We have two chains to think about today, a target and a binder, and each is numbered straight along its own sequence, so the nanobody numbers follow no antibody scheme.

The target, an ArsR-family transcriptional regulator from Nitrososphaeria: MLIINNNELKQNILTALADKEMLKILNLSMYNSKSVNDLIRESDISYTTVYRKIKWLLDKELLVIDKINLSPEGKKFTTFRSVLRSIVIRYKQNEIIVEAEKNVDLIGKIGGHFFSIHNTM
The binder we start from, a nanobody: QVQLQESGGGLVQAGGSLRLSCAASGSDINSFAITWYRQAPGKQREWVATMFWDMPPLYASSVEGRFTLSRDNAKNTVYLQMNSLKPEDTAVYYCNLLTVEGQYWGQGTQVTVSS

Co-folded model of the target and the binder:
Amino acid sequence: MLIINNNELKQNILTALADKEMLKILNLSMYNSKSVNDLIRESDISYTTVYRKIKWLLDKELLVIDKINLSPEGKKFTTFRSVLRSIVIRYKQNEIIVEAEKNVDLIGKIGGHFFSIHNTM
Amino acid sequence: QVQLQESGGGLVQAGGSLRLSCAASGSDINSFAITWYRQAPGKQREWVATMFWDMPPLYASSVEGRFTLSRDNAKNTVYLQMNSLKPEDTAVYYCNLLTVEGQYWGQGTQVTVSS
Repeated sequence: MLIINNNELKQNILTALADKEMLKILNLSMYNSKSVNDLIRESDISYTTVYRKIKWLLDKELLVIDKINLSPEGKKFTTFRSVLRSIVIRYKQNEIIVEAEKNVDLIGKIGGHFFSIHNTM
Repeated sequence: QVQLQESGGGLVQAGGSLRLSCAASGSDINSFAITWYRQAPGKQREWVATMFWDMPPLYASSVEGRFTLSRDNAKNTVYLQMNSLKPEDTAVYYCNLLTVEGQYWGQGTQVTVSS
């Protein structure tokens, strides 16, 4: 578990957890890469809403573009992955503490890296 | 063997425009995702925009309405048209090609926006 010290990132995590649809998207993509079509099918959220929420989550660095998968028919799909799993929020004496576990299998794919600035290659 | 080359960076006054190019060799860009990232000194690399194979392009909120992705399949090249540039757009811009086999990075191109 990491303590999230960046105030903007904390606020974005809190916003995402309070949004029912974003929470579904994050939950579905915490352990498995998901395409837009996977998310629509598994969440019962409209295409327009999934597209808009993915955009916000990418912009706020809570979601990454993970890989391209092949369907059994050989079609290529772009997939997305939650950056974080297991989020703990504590409220104490006017302080919000956010702890989170990173998806460690994304390290090589985040290589140049939404959370690190010194590894570009 | 996949190689990416960014170009089109430079120095420009605020309010100006630049067009960045990401030219691919060794792979066809039509079936893959191409993403622009940028990194200012002392800051984390940030997502700018993605051209997808299988969905409409997406843009970061900080650039939406000002930046536009396009591609030229004959030249195997993706473009980032950057209009109404601001000093906060100053960064090294990197393109990334995501394939079934993995991802590939260019060397980056510097964009400097003076006030």

Where do they meet? On the target, the site joins a helical face, with V36, Y47, Y51, K55, L58 and D59, to neighboring strands that carry I65, I68, L70, K76, T78 and F80. It is a greasy surface edged with lysines. In the starting model, the binder's CDR2 does most of the work: F52 lies against the target's I65, T78 and F80, M55 reaches its V36, Y51 and F80, and D54 hydrogen-bonds to its T78. From CDR3, L98 and V100 cover the strands, and from the framework, E64 forms a salt bridge with the target's K55.

Every structure and every outcome here is computed, with a model's scoring of the interface standing in for a binding measurement. Each variant is compared with the running best, and replaces it only if it is predicted to be better.

Start with F52V/L58F, both in CDR2. F52 covers the target's I65, T78 and F80, while the binder's L58 rests on the target's Y51 and K55. Suppose I claim that this variant would impair recognition of the target. True? True, recognition is predicted to be badly impaired. F58 actually touches more, adding the target's I54 and L58, but V52 only grazes I65 and T78 and no longer reaches F80. The likely reason is size: valine is too small to fill phenylalanine's place.

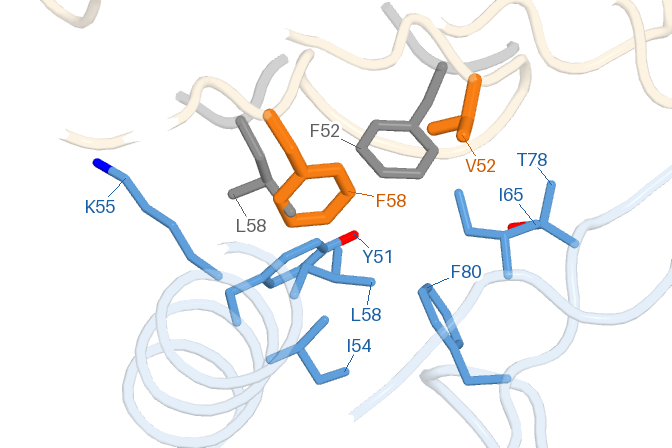
Close-up of F52V/L58F, old side chains gray and new ones orange, beside the target's Y51, I54, K55, L58, I65, T78 and F80 in blue. Throughout, dashed lines are the polar contacts of just the one model drawn; the description keeps to bonds found in a majority of the models.

The starting design is still the running best. Now take L58Y/L98N. The binder's L58 sits on the target's Y51 and K55, and L98, in CDR3, lies over D66, K67 and I68. Choose one label: beneficial, detrimental or neutral. Detrimental, by a wide margin in the prediction. The model gives no dependable placement for the variant, so there are no new contacts to read. One plausible factor is polarity, since asparagine offers the target's I68 much less greasy surface than leucine does.

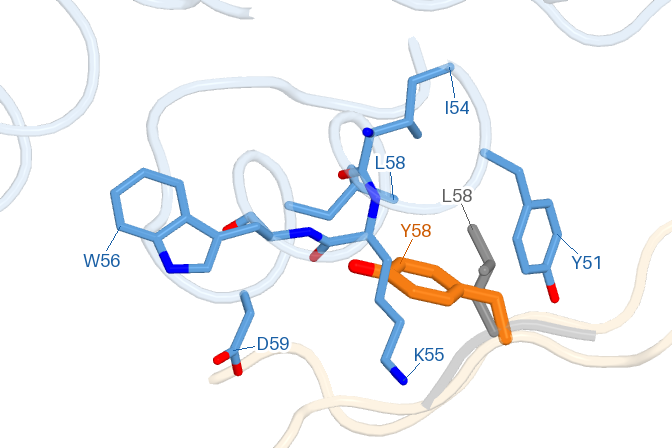
Close-up of L58Y, with the variant laid onto the earlier design's pose, near the target's Y51, I54, K55, W56, L58 and D59.

What if the same L98N comes with a different partner, as Y59P/L98N? Y59, at the end of CDR2, only brushes the target's K55, while L98 still covers D66, K67 and I68. Does this variant make the binder bind the target better? No, it is predicted to bind far worse. Again the model cannot place it reliably. The loss of leucine's greasy surface may matter here too, but with two edits at once we cannot say how much belongs to the proline.

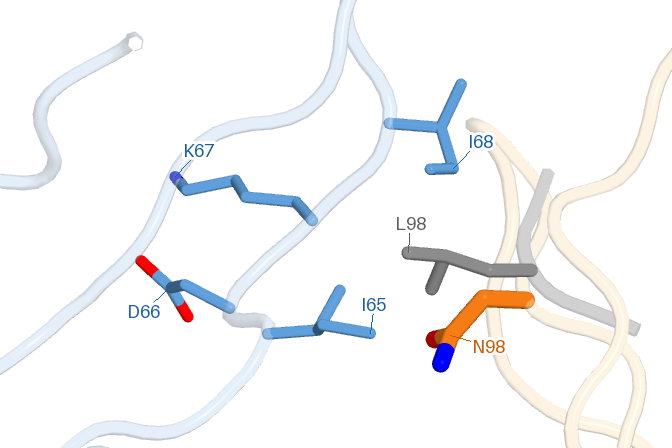
Close-up of L98N beside the target's I65, D66, K67 and I68.

Back to CDR2 with F52L/P56Y. F52 has its contacts with the target's I65, T78 and F80, and P56 rests on Y51. Is this a neutral change as far as binding goes? No, it's detrimental, and strongly so in the prediction. No trustworthy pose comes out, so the contacts can't tell us why. Leucine is greasy but lacks phenylalanine's aromatic ring, which may be part of the answer; the much larger side chain at 56 may be another.

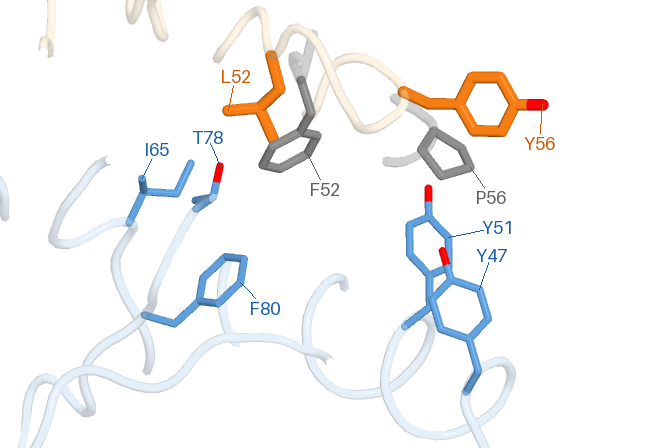
Close-up of F52L/P56Y beside the target's Y47, Y51, I65, T78 and F80.

Next, S31Y/L58I. S31, in CDR1, lies against the target's K76, and the binder's L58 against Y51 and K55. Does this variant retain less affinity for the target than the running best? Yes, it is predicted to retain far less. The modelled complex is too uncertain to show what either new side chain touches. Isoleucine is as greasy as leucine and the same size, so polarity and bulk don't explain a loss at 58. The large tyrosine at 31 is a possible culprit, but only a possible one.

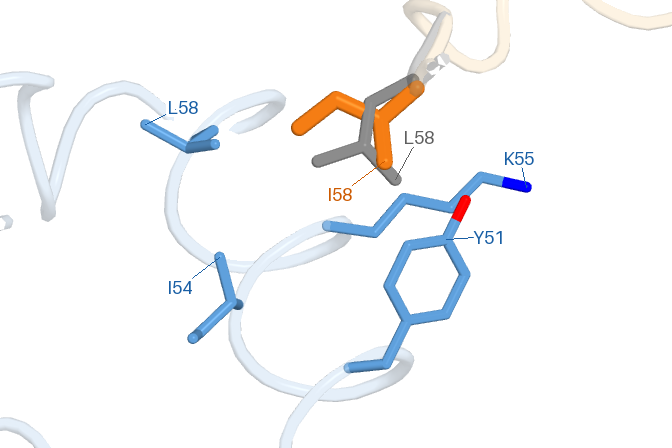
Close-up of L58I beside the target's Y51, I54, K55 and L58.

Now two neighbors in the middle of CDR2, D54S/M55F. D54 hydrogen-bonds to T78 of the target, to both its backbone and its side chain. M55 packs against V36, Y51 and F80. If we make this variant, do we lose affinity? Yes, affinity is predicted to fall sharply. The model finds no pose it can stand behind. Serine gives up aspartate's negative charge beside a lysine-rich strand, which may hurt, though the rigid ring replacing methionine could be just as much to blame.

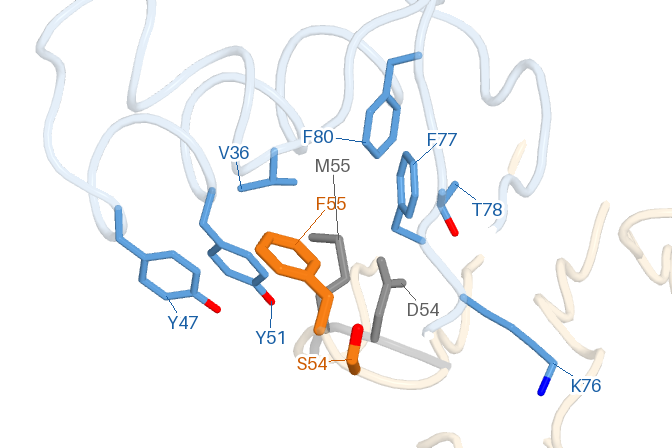
Close-up of D54S/M55F beside the target's V36, Y47, Y51, K76, F77, T78 and F80.

The running best hasn't moved, so we test F32Y/L98Y on it. F32, in CDR1, makes light contact with the target's I68 and K76; L98 covers D66, K67 and I68. Here's a statement: this variant would leave recognition of the target unharmed. True? Not true; recognition is predicted to be greatly impaired. With no reliable placement, we can't follow the new tyrosines. Tyrosine is bulkier and more polar than leucine, so a poor fit at 98 is a reasonable guess, but not an isolated result.

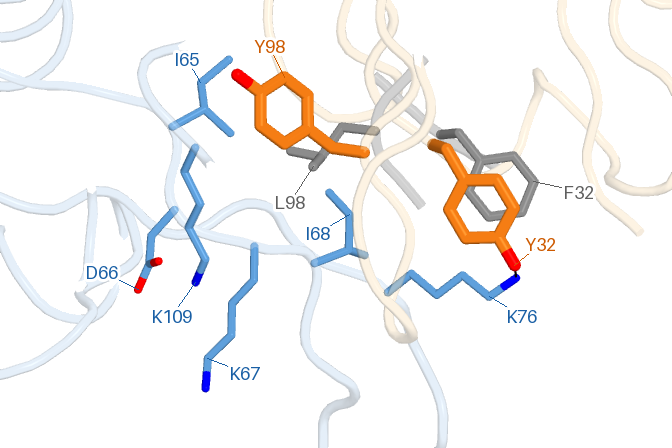
Close-up of F32Y/L98Y beside the target's I65, D66, K67, I68, K76 and K109.

What about adding aromatic bulk at both ends, with S31Y/Q103W? S31 touches the target's K76, and Q103, in CDR3, touches K109. Beneficial, detrimental or neutral? Detrimental, again heavily, by prediction. Yet look at the model: Y31 still lies on K76, W103 keeps K109 and adds I110, and the binder's R45 and W53 pick up target contacts as well. Against that, L98 loses D66 and V100 loses K76. The contacts don't clearly explain so large a drop, and that is a lesson in itself: more touching need not mean better predicted binding.

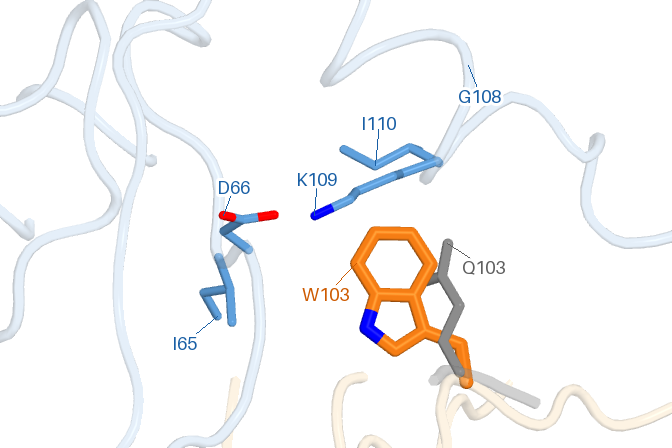
Close-up of Q103W beside the target's I65, D66, G108, K109 and I110.

Go smaller at the same two positions, with S31T/Q103G. The old contacts are the same, S31 on the target's K76 and Q103 on its K109. Does this variant make the binder bind better? No, it is predicted to bind worse, though the drop is less severe than those before it. T31 keeps K76 and even gains a hydrogen bond to it, but G103 has no lasting contact with the target. Glycine has no side chain to reach K109 with, and that is the likely cost.

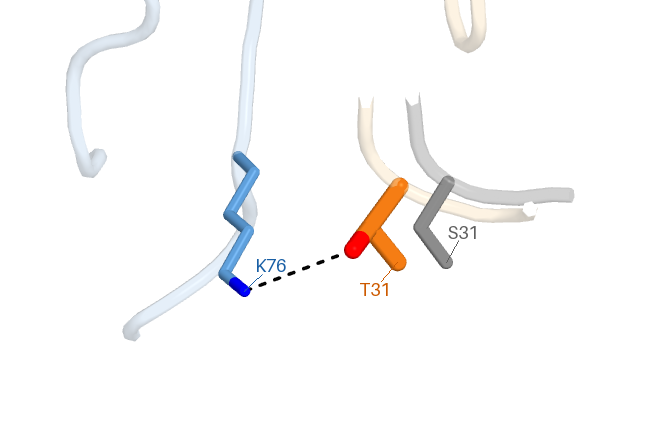
Close-up of S31T beside the target's K76.

Now A33Q/W53V, still on the starting design. A33, in CDR1, barely meets the target's I68 and T78, and W53, in CDR2, lies on K76. Is this a neutral change? No, it's beneficial: binding is predicted to improve, so this variant becomes the running best. Q33 now lies on I68 and hydrogen-bonds to T78, while V53 touches I68, K76 and F77. A longer polar side chain at 33 and a compact greasy one at 53 seem to suit this mixed surface, though we can't divide the credit between them.

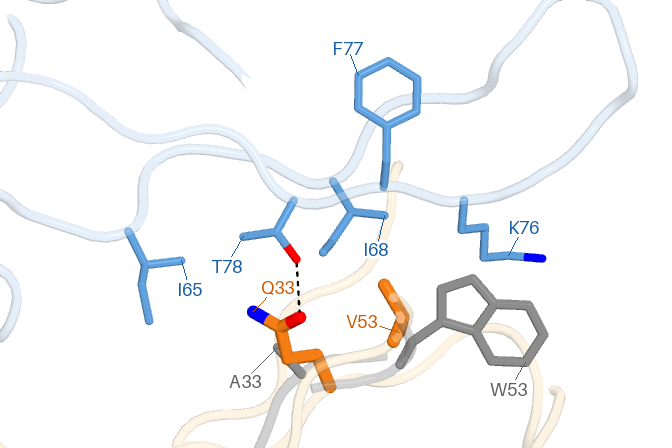
Close-up of A33Q/W53V beside the target's I65, I68, K76, F77 and T78.

From this new running best, try D54R/V100S. D54 packs on the target's F77 and T78 and holds its two hydrogen bonds to T78; V100, in CDR3, covers I68 and L70. Does this variant retain less affinity than the running best? Yes, much less, according to the prediction. R54 now sits near K75 and K76, and the bonds to T78 are gone. S100 only skims I68 and L70. Positive charge facing positive charge is a likely reason, with the lost greasy contact at 100 perhaps adding to it.

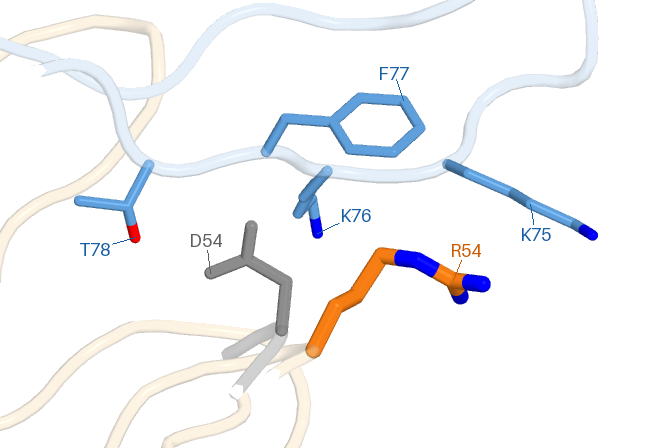
Close-up of D54R beside the target's K75, K76, F77 and T78.

Consider M55Y/L98W, two large aromatic rings. In the running best, M55 packs on the target's Y51 and F80, and L98 on K67 and I68. If we make this variant, do we lose affinity? Yes, affinity is predicted to fall steeply. The model can't settle on where the new side chains go. Both are bulkier than the residues they replace, so crowding is a fair suspicion, but we have no contacts to confirm it.

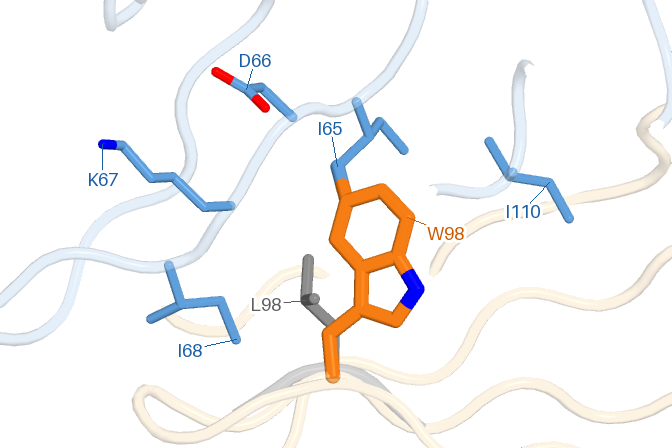
Close-up of L98W beside the target's I65, D66, K67, I68 and I110.

Now D54G/V100I. D54 still packs on the target's F77 and T78 and bonds to T78, and V100 still covers I68 and L70. The claim: this variant would impair recognition of the target. True? True, recognition is predicted to be impaired, plainly but not as drastically as with D54R/V100S. I100 keeps its contacts and adds K76, so that end looks sound. G54, however, keeps no steady contact with the target, and V53 beside it loses I68 and F77. The missing acidic side chain is the likelier cause.

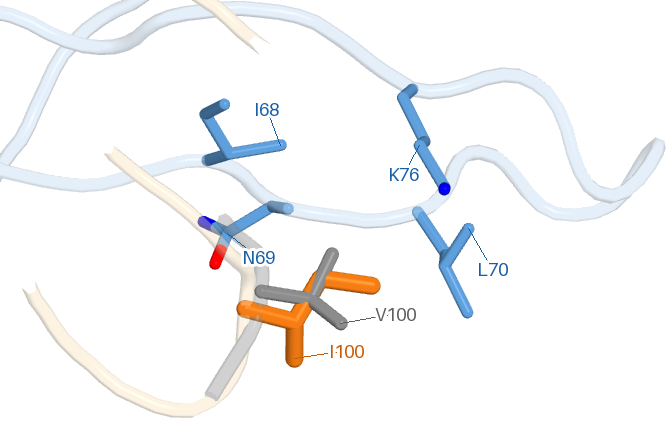
Close-up of V100I beside the target's I68, N69, L70 and K76.

Does a small polar residue do any better at 54? The variant is D54S/P56H, where D54 has the same T78 bonds and P56 rests on the target's Y51. Choose a label. Detrimental, and strongly so in the prediction. S54 just grazes K76 and F77, with no bond to T78, and H56 has only a faint contact with Y51. Serine is shorter than aspartate and uncharged, which probably weakens this corner, but the histidine may share the blame.

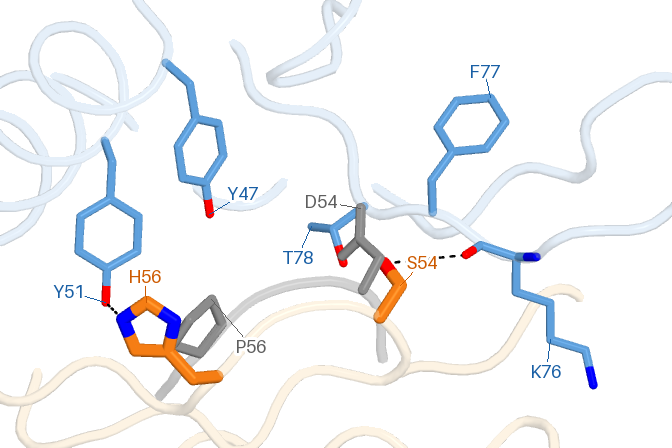
Close-up of D54S/P56H beside the target's Y47, Y51, K76, F77 and T78.

The running best still carries A33Q/W53V. Onto it goes S31D/L58M. S31 now barely meets the target's K76, and the binder's L58 lies on Y51 and K55. Does this variant make the binder bind the target better? Yes, binding is predicted to go up, and this becomes the running best. D31 forms a salt bridge with K76, and its backbone hydrogen-bonds there too; M58 keeps Y51 and K55 and adds I54. Fuller contact at both positions is the probable reason, but the pair was only tested together.

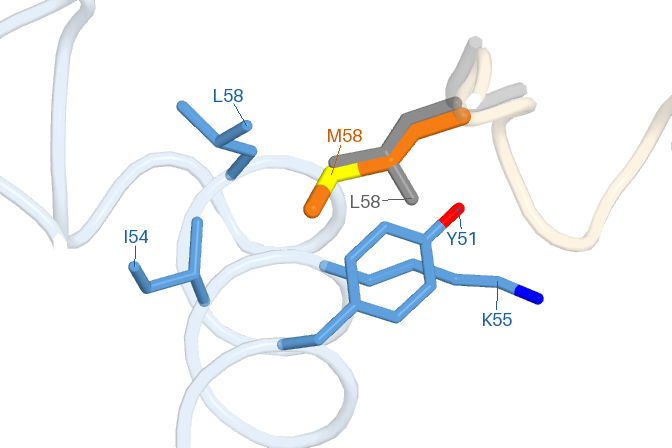
Close-up of L58M beside the target's Y51, I54, K55 and L58.

With four edits now in the running best, look at T50P/F52W. T50, in CDR2, touches the target's I65, and F52 covers I65, T78 and F80. Is this variant neutral for binding? No, it's detrimental, by a large predicted margin. W52 holds all of phenylalanine's contacts and adds the target's L58, but P50 loses I65, and D54 loses both hydrogen bonds to T78. Those lost bonds probably cost more than the extra greasy contact returns. Which edit disturbs D54, we can't tell.

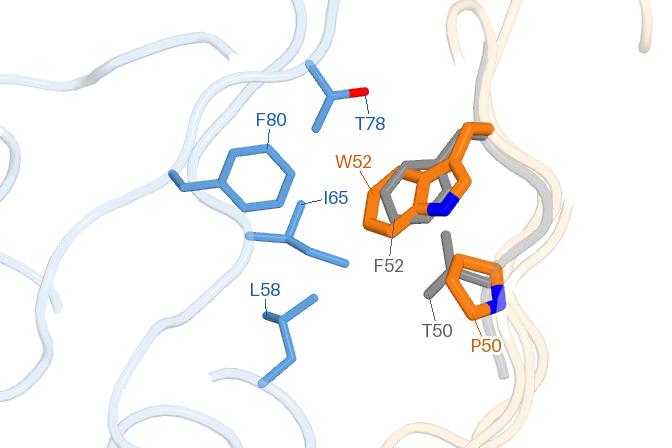
Close-up of T50P/F52W beside the target's L58, I65, T78 and F80.

Over in CDR3, take T99D/V100Y. T99 barely reaches the target's I68, while V100 covers I68 and L70. Does this variant retain less affinity than the running best? No, it is predicted to retain about the same, so the running best stays. D99 forms a salt bridge with K76, but D31 loses the one it had. Y100 keeps its old contacts and adds K76. One acidic residue seems to have taken over from another, which would fit a level result.

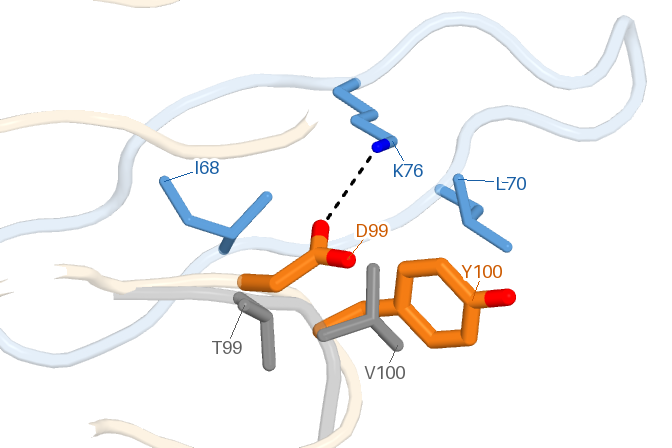
Close-up of T99D/V100Y beside the target's I68, L70 and K76.

So does the charge at 31 matter? Try D31N/P56A. D31 has its salt bridge and backbone hydrogen bond to the target's K76; P56 packs on Y51, and its backbone hydrogen-bonds there. If we make this variant, do we lose affinity? No, affinity is predicted to hold about steady, and the running best is unchanged. N31 gives up the salt bridge but keeps the backbone bond, and A56 keeps both of proline's interactions. The charge at 31 may add little, unless P56A happens to offset its loss.

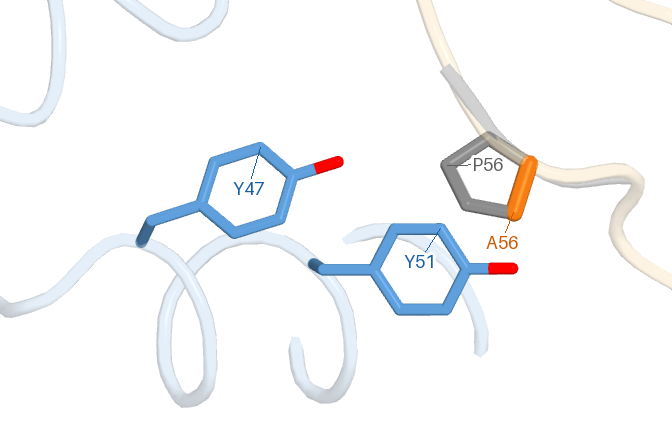
Close-up of P56A beside the target's Y47 and Y51.

Finally, V53M/V100L, trading two valines for longer greasy side chains. V53 touches the target's I68, K76 and F77, and V100 touches I68 and L70. This variant would impair recognition of the target. True? Not true; recognition is predicted to stay about steady, and the running best stands. M53 keeps only K76, while L100 holds I68, swaps L70 for N69 and K76, and D54 no longer packs on T78. Contacts lost and gained may roughly balance, since greasy character is kept at both positions.

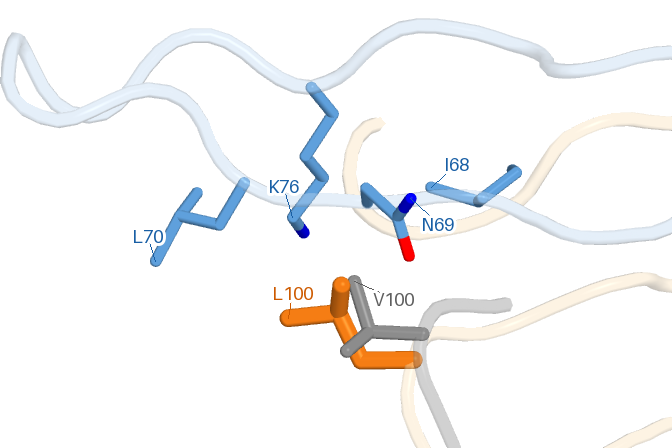
Close-up of V100L beside the target's I68, N69, L70 and K76.

Where does that leave us? The overall best is the starting design with S31D, A33Q, W53V and L58M, predicted to bind far better than the design we began with, and its modelled interface is a confident one. Whether it binds in reality is unknown.

The overall best design: QVQLQESGGGLVQAGGSLRLSCAASGSDINDFQITWYRQAPGKQREWVATMFVDMPPMYASSVEGRFTLSRDNAKNTVYLQMNSLKPEDTAVYYCNLLTVEGQYWGQGTQVTVSS

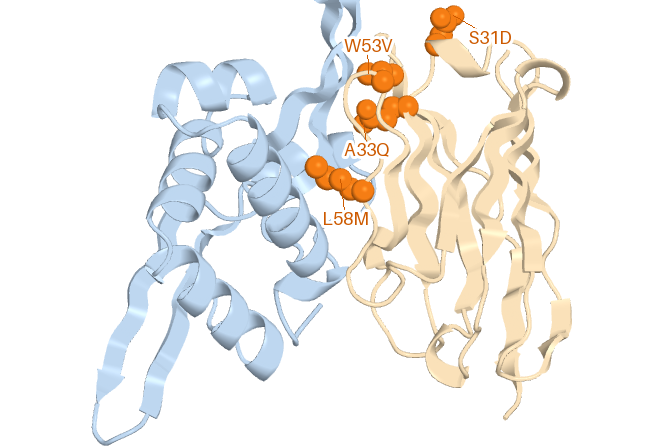
The whole final complex, target in pale blue and binder in pale orange, with S31D, A33Q, W53V and L58M as orange spheres.

So what does this target want from a binder? The predictions favor a greasy CDR2 core. Keep F52 over the target's I65, T78 and F80: valine, leucine and tryptophan all came with large predicted losses. Keep M55 as well, since phenylalanine and tyrosine fared no better. At 58, a flexible greasy residue looks best; methionine came with a gain, while phenylalanine, tyrosine and isoleucine came with losses.

Beside that core, keep an acidic residue at 54 to bond with T78 near the lysines. Arginine, serine and glycine were all in weaker variants, and arginine adds a charge clash. A glutamine at 33 and a compact greasy residue at 53 are favored together.

In CDR3, hold on to leucine at 98, where asparagine, tyrosine and tryptophan all coincided with steep losses. Position 100 is more forgiving, provided the residue can cover I68: leucine and tyrosine held steady, while serine and isoleucine fell only alongside changes at D54. At 103, keep glutamine near K109. At 31, small and polar suits K76, with aspartate or asparagine about equal and tyrosine best avoided. Position 56 seems to tolerate alanine, but not clearly anything larger.

Hold all of this with some doubt. Every variant carried two edits, so these are patterns across pairs and not verdicts on single residues.